The target is a small bacterial protein of the YlxR family, and the binder is an antibody Fv, numbered sequentially along each chain.

Target sequence: MTGKHIPIRTCVGCRRRDAQERLVRIAVDQGRPVVDPMRKRPGRGAYVHADPVCATRAVRGRGLARGLRLGGAIPTDSQHLLLDQLMGEIAIESRRQ

Starting antibody: VH: QVQLQQSGPGLVKPSQTLSLTCAISGDSVSNTLAIWNWIRQSPSRGLEWLGRIYYNSRWRNDYALSVKSRITINPDTSKNQFSLQLNSVTPEDTAVYYCARSTIWVPGVFSIWGQGTLVTVSS VL: DIQMTQSPSSLSASVGDRVTITCRASQTVKWMLAWYQQKPGKAPKLLIYAASVLQSGVPSRFSGSGSGTDFTLTISSLQPEDFATYYCQQYFSSITFGQGTKVEIK

Computed backbone of the complex, before any changes:
């Protein structure tokens, strides 16, 4: 069944469901969130719309930390770096038009 | 914390080469996540991006079209610096010159700036 | 190239005022817009990028909004240290800056 359907994921920024290809995956590496644009990293993932508003809500709110089951809030310095990385991926998507 | 310190002469004669350096502390000029930029500011042209250098498998440059024929930006890994050379200057090249850092994720946004160097092009 | 036009060119305001500065692009820059603050004799300081994302260490009284061609920087309650010139900058296609908006004490 799963191989015959487009995966649907919930955006941790806005909490709406969408097709996986409209979302950016974030995974955990050594306890830290990392952007996984190719969806190849093992382990737990969270998904966020390729959109600056959803990205900001997810990273600065509770959604991403909760979705990745981190032990607490993402530290401020790590939030800044992660948000920059997400903006980079979203910019690539925006320029393809 | 990353800091940028500029140096170079403040007076250059027309037709000569403007040459500035930017020293980096708290980061490496060869950091693959960083991009090193030059920007200038003049009353006639306002803020103007000139170009950048960064390391991605090899040293790479991008230059603004307005200066592409006259500009060179080089790294100096031994001194942890990068430089600006602008050839054949005229009085219209009189400006405050800034070096600035951006990242590979947001390459057109400048979060860290040098202190600025006023370069006057005059006889 | 994409031309960036700020409005107004200058304004006078008092401490505590809500200040709004606009920036218009000649063609869409989507969300790829930054705002900088510059004080006399100093380098520009990044305030906002991606239209609305506050840079680390920037006070929350600063906010940005807009997309496409029309963008706004808002200072919710002007402080003495906010008297400066503000620049917008697009990075969607190459890099161009607005001409600046000077915020002066009334």

The site is mostly helical, taking in the target's P52 to R60 and a stretch from H80 to the C-terminus. At the start, the heavy-chain CDR-H3 loop lies against L81, D84 and Q85, while the light chain reaches P52, R60, H80, D84, M87 and the residues from I90 to R95. All structures and binding changes here are computed, reflecting how a model rates each predicted interface, and none is measured. Each variant is compared with the baseline, the best design so far.

Changing light-chain V53Y and L54Q together greatly weakens predicted binding. In CDR-L2, V53 only grazes the target's T56, R60, L83 and M87, while L54 hydrogen bonds to R60 through its backbone. The variant has no reliable pose, so its new contacts are unknown. Tyrosine may be too bulky, or glutamine may unsettle the loop.

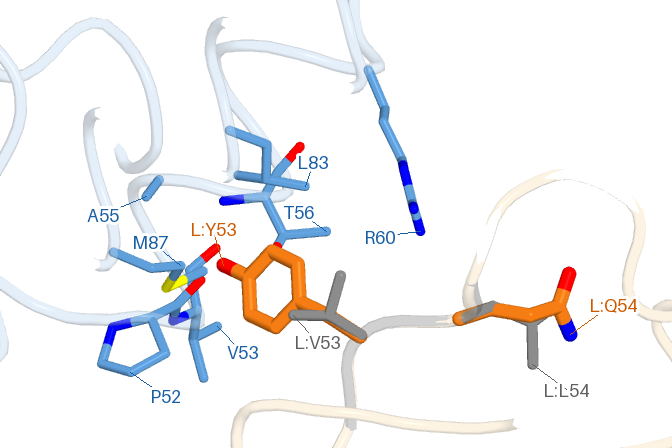
Light-chain V53Y and L54Q overlaid on the baseline pose near the target's T56, R60 and M87, with old side chains gray, new ones orange and target residues blue. The close-ups each come from a single predicted structure, whose polar contacts are dashed; the discussion ignores those that don't recur across predictions.

If we introduce light-chain Y91R, the model predicts much looser binding. Y91, in CDR-L3, makes a backbone hydrogen bond to the target's R95. Arginine could in principle keep that bond, but no dependable complex emerges. Plausibly the ring supports the loop, or a positive charge is unwelcome so near R95.

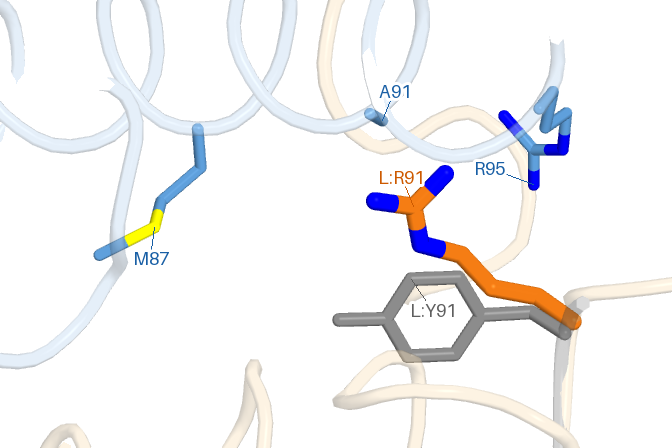
Light-chain Y91R overlaid on the baseline pose, with the target's M87, A91 and R95.

Modelling light-chain K30N suggests far poorer binding to the target. This CDR-L1 lysine only brushes the target's S94 and Q97, and with asparagine the antibody's placement becomes uncertain. Such slight contact does not explain so large a loss.

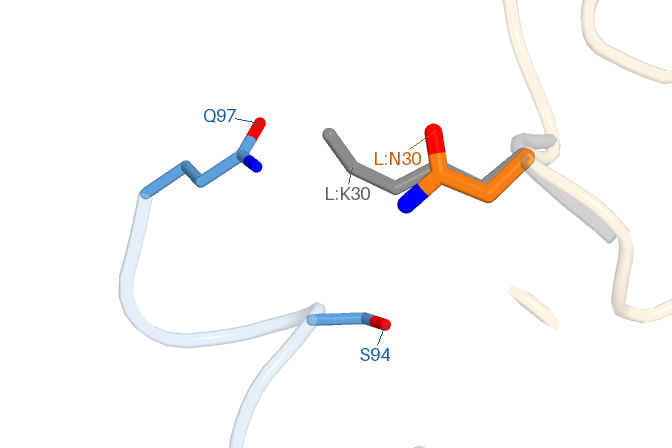
Light-chain K30N overlaid on the baseline pose, with the target's S94 and Q97.

Against the baseline, heavy-chain W105Y is predicted to be stronger, and it is carried forward. The CDR-H3 tryptophan rests against the target's L81, D84 and Q85, and tyrosine keeps D84 and Q85 while letting go of L81. A smaller ring with a hydroxyl may be a better match for these polar neighbours.

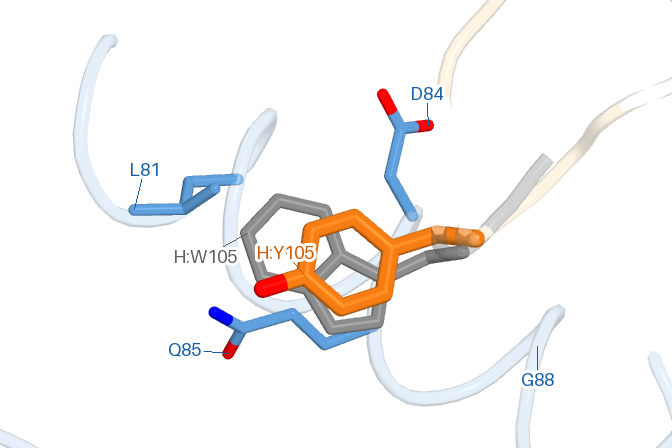
Heavy-chain W105Y beside the target's L81, D84 and Q85.

The next variant adds light-chain Y49F, S56N and F92W to this baseline, and it is predicted to be a much weaker binder. Framework residue Y49 hydrogen bonds to the target's D84 and leans on M87, S56 in CDR-L2 hydrogen bonds to H80, and F92 in CDR-L3 holds R95 by packing and a backbone hydrogen bond. Phenylalanine lacks Y49's hydroxyl and the other changes add bulk, but without a trustworthy pose none can be singled out.

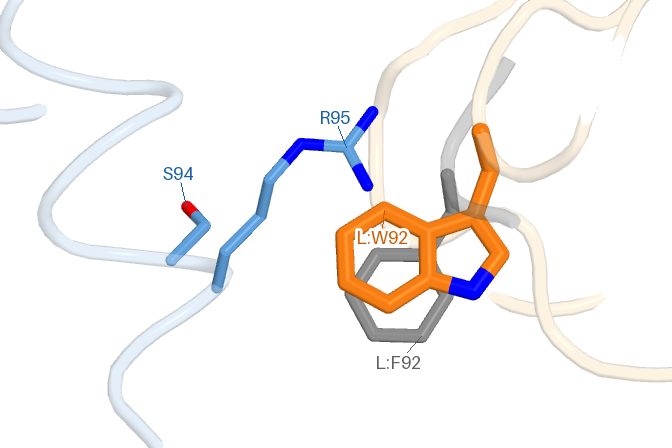
Light-chain F92W beside the target's S94 and R95.

Pairing light-chain W31F with V53M sharply weakens computed binding. W31, in CDR-L1, covers the target's P52, I90, A91 and S94 and hydrogen bonds to S94, whereas light-chain V53 sits loosely near M87. Phenylalanine cannot make that bond, and methionine needs more room than valine. The model finds no convincing arrangement, and either change could be responsible.

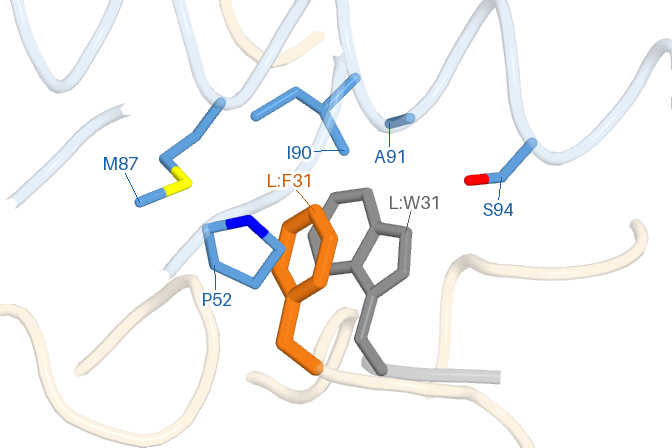
Light-chain W31F among the target's P52, M87, I90, A91 and S94.

With heavy-chain Y105L, we can expect far looser binding. Tyrosine lies against the target's D84 and Q85, while the leucine variant cannot be placed with confidence. Both tryptophan and tyrosine have supported a pose here, which suggests that a broad ring with a polar group suits this surface better than a branched hydrocarbon.

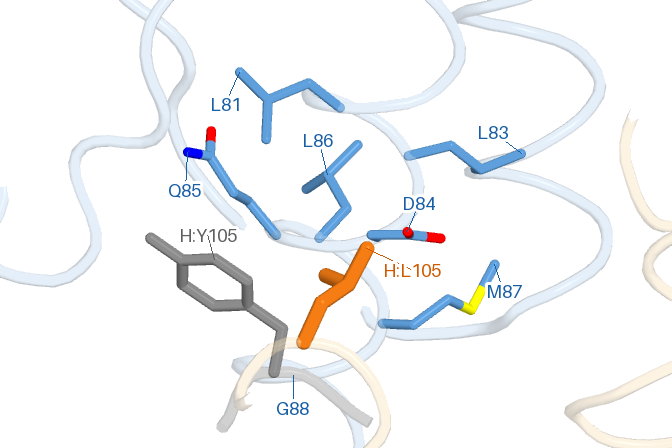
Heavy-chain Y105L overlaid on the baseline pose, with the target's L81, D84, Q85 and G88.

For light-chain W31M, V53I and F92R together, the prediction is much poorer binding. These remove the ring over the target's P52, I90 and A91, enlarge the side chain near M87, and put a positive charge where F92 meets the target's R95. Lost packing and charge repulsion are both reasonable suspects, though the pose is too uncertain to check.

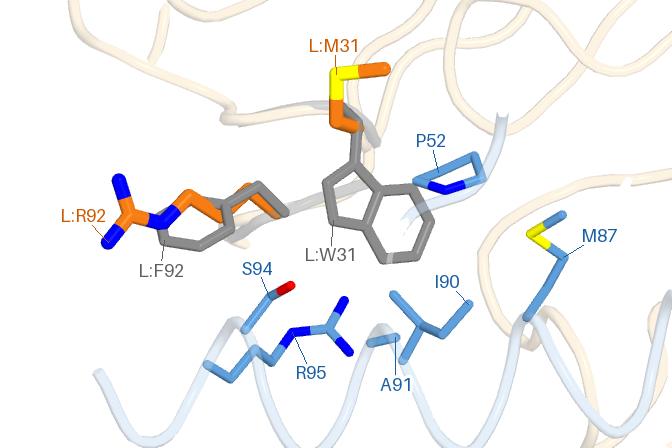
Light-chain W31M and F92R overlaid on the baseline pose, with the target's P52, I90, A91 and R95.

Compared with the baseline, heavy-chain Y54S and Y105W plus light-chain W31M come out far weaker in the model, with no settled pose. Y54, in CDR-H2, has no consistent target contact. Y105W undoes the earlier gain at the target's D84 and Q85, but the starting antibody binds in the model with that tryptophan. That makes the lost ring at light-chain 31 a suspect, although it is not isolated.

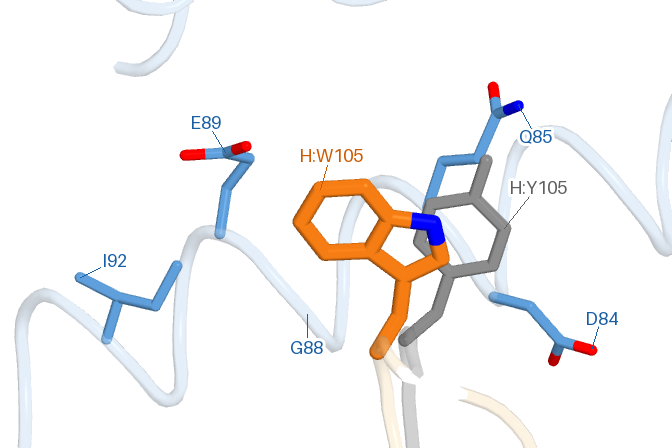
Heavy-chain Y105W overlaid on the baseline pose, with the target's D84, Q85 and G88.

A variant with heavy-chain S111G and light-chain K30G and W31F is expected to be the weaker binder by a wide margin. S111, in CDR-H3, makes no lasting target contact, but in this baseline K30 hydrogen bonds to the backbone of the target's S94, and W31 also bonds to S94. The changes remove both anchors, and the glycines may loosen their loops. No reliable structure is available to confirm this.

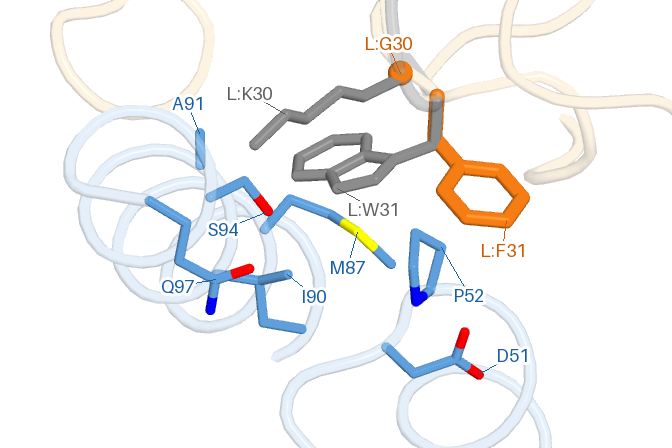
Light-chain K30G and W31F overlaid on the baseline pose, with the target's P52, I90, S94 and Q97.

Combining heavy-chain Y54S and T103S with light-chain W31F strengthens predicted binding, and all three join the baseline. Heavy-chain positions 54 and 103 make no steady target contact before or after. F31 gives up the target's S94 but still covers P52, I90 and A91, a nonpolar patch that suits phenylalanine. The credit cannot be divided, but W31's hydrogen bond is evidently dispensable here, and the earlier losses with W31F probably depended on the accompanying changes.

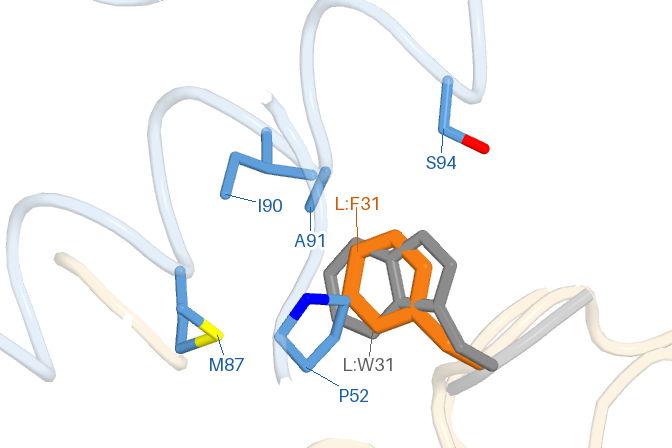
Light-chain W31F beside the target's P52, I90, A91 and S94.

If we now make light-chain K30F, predicted binding becomes much looser. The lysine hydrogen bonds to the backbone of the target's S94, which a phenylalanine side chain cannot do, and the model loses confidence in the complex. Since asparagine also fared badly, polarity alone seems insufficient, and lysine's reach or charge may matter.

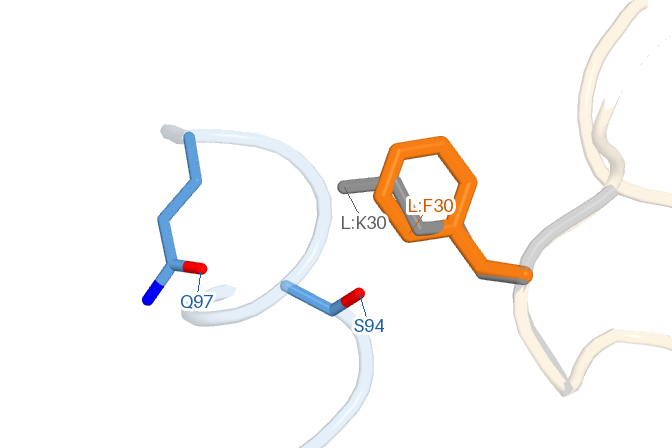
Light-chain K30F overlaid on the baseline pose, with the target's S94 and Q97.

Modelling light-chain V53A, L54N and S56E points to far poorer binding, without a credible pose. In this baseline V53 presses on the target's M87, L54 keeps its backbone bond to R60, and S56 rests against H80. Alanine offers less nonpolar surface, and the other changes may disturb CDR-L2, but their effects cannot be separated.

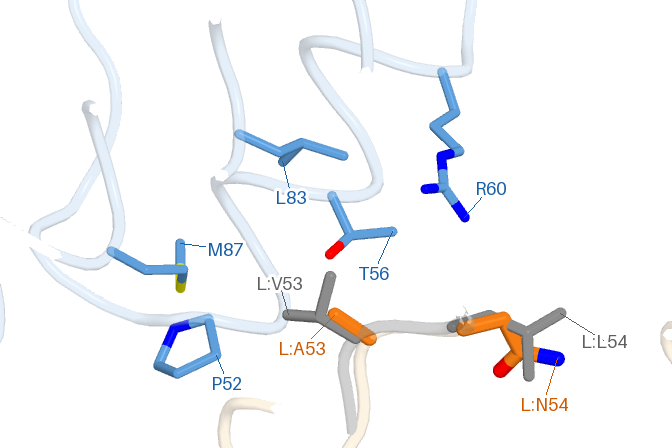
Light-chain V53A and L54N overlaid on the baseline pose, with the target's T56, R60, L83 and M87.

Heavy-chain I35V with light-chain L33V is computed to be stronger than the baseline, and both are kept. These positions, in CDR-H1 and CDR-L1, have no steady target contact with either side chain. Elsewhere, heavy-chain Y105 gains a hydrogen bond to the target's Q85, and light-chain Y49 loses its bond to D84. The smaller side chains may let the loops settle differently, an indirect effect that cannot be assigned to either alone.

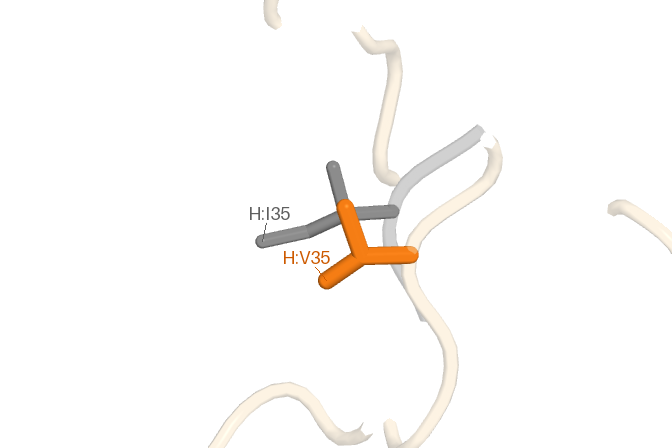
Heavy-chain I35V, with no target residue close enough to be drawn.

Built on that baseline, the heavy-chain Y105T variant is predicted to be a far weaker binder. Tyrosine now lies against the target's D84 and Q85 and hydrogen bonds to Q85, whereas threonine yields no dependable pose. It has a hydroxyl too, but probably lacks the reach and flat surface of the ring.

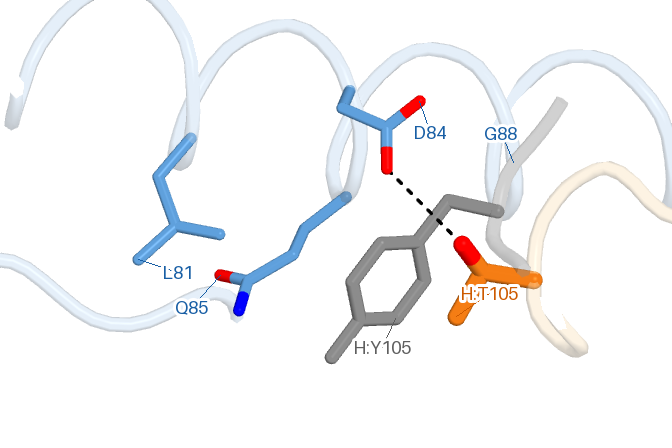
Heavy-chain Y105T overlaid on the baseline pose, with the target's L81, D84, Q85 and G88.

The best design carries heavy-chain I35V, Y54S, T103S and W105Y, and light-chain W31F and L33V. It is predicted to bind far better than the start, with a confidently modelled interface in which heavy-chain S103 also hydrogen bonds to the target's D84.

Final antibody: VH: QVQLQQSGPGLVKPSQTLSLTCAISGDSVSNTLAVWNWIRQSPSRGLEWLGRISYNSRWRNDYALSVKSRITINPDTSKNQFSLQLNSVTPEDTAVYYCARSSIYVPGVFSIWGQGTLVTVSS VL: DIQMTQSPSSLSASVGDRVTITCRASQTVKFMVAWYQQKPGKAPKLLIYAASVLQSGVPSRFSGSGSGTDFTLTISSLQPEDFATYYCQQYFSSITFGQGTKVEIK

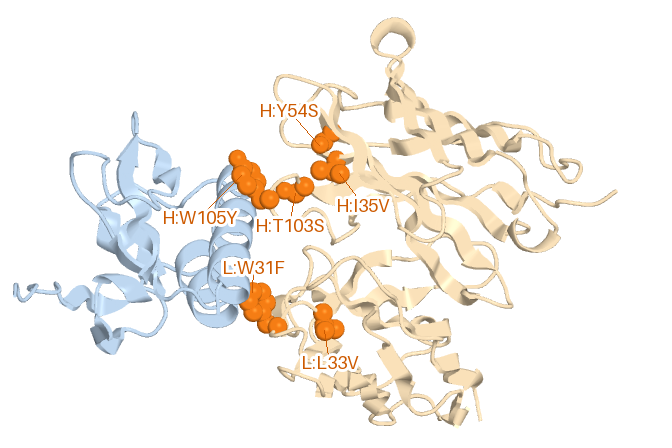
The whole final complex, with the target pale blue, the antibody pale orange and side chains that differ from the start as orange spheres.

For this target, the predictions favor an aromatic ring at heavy-chain 105, preferably tyrosine, against the target's D84 and Q85, with heavy-chain S103 and V106 also meeting D84. The nonpolar patch at the target's P52, I90 and A91 suits a ring at light-chain 31, supported by light-chain A50 and M32. The target's R95 is held by the backbones of light-chain Y91 and F92 and by packing from F92 and M32, while R60 bonds to the backbone of light-chain L54. Smaller side chains just behind the interface are worth trying.

The predictions argue against leucine or threonine at heavy-chain 105, arginine near the target's R95, and replacing light-chain K30. They also favor leaving CDR-L2 alone, though its changes were only tried in groups.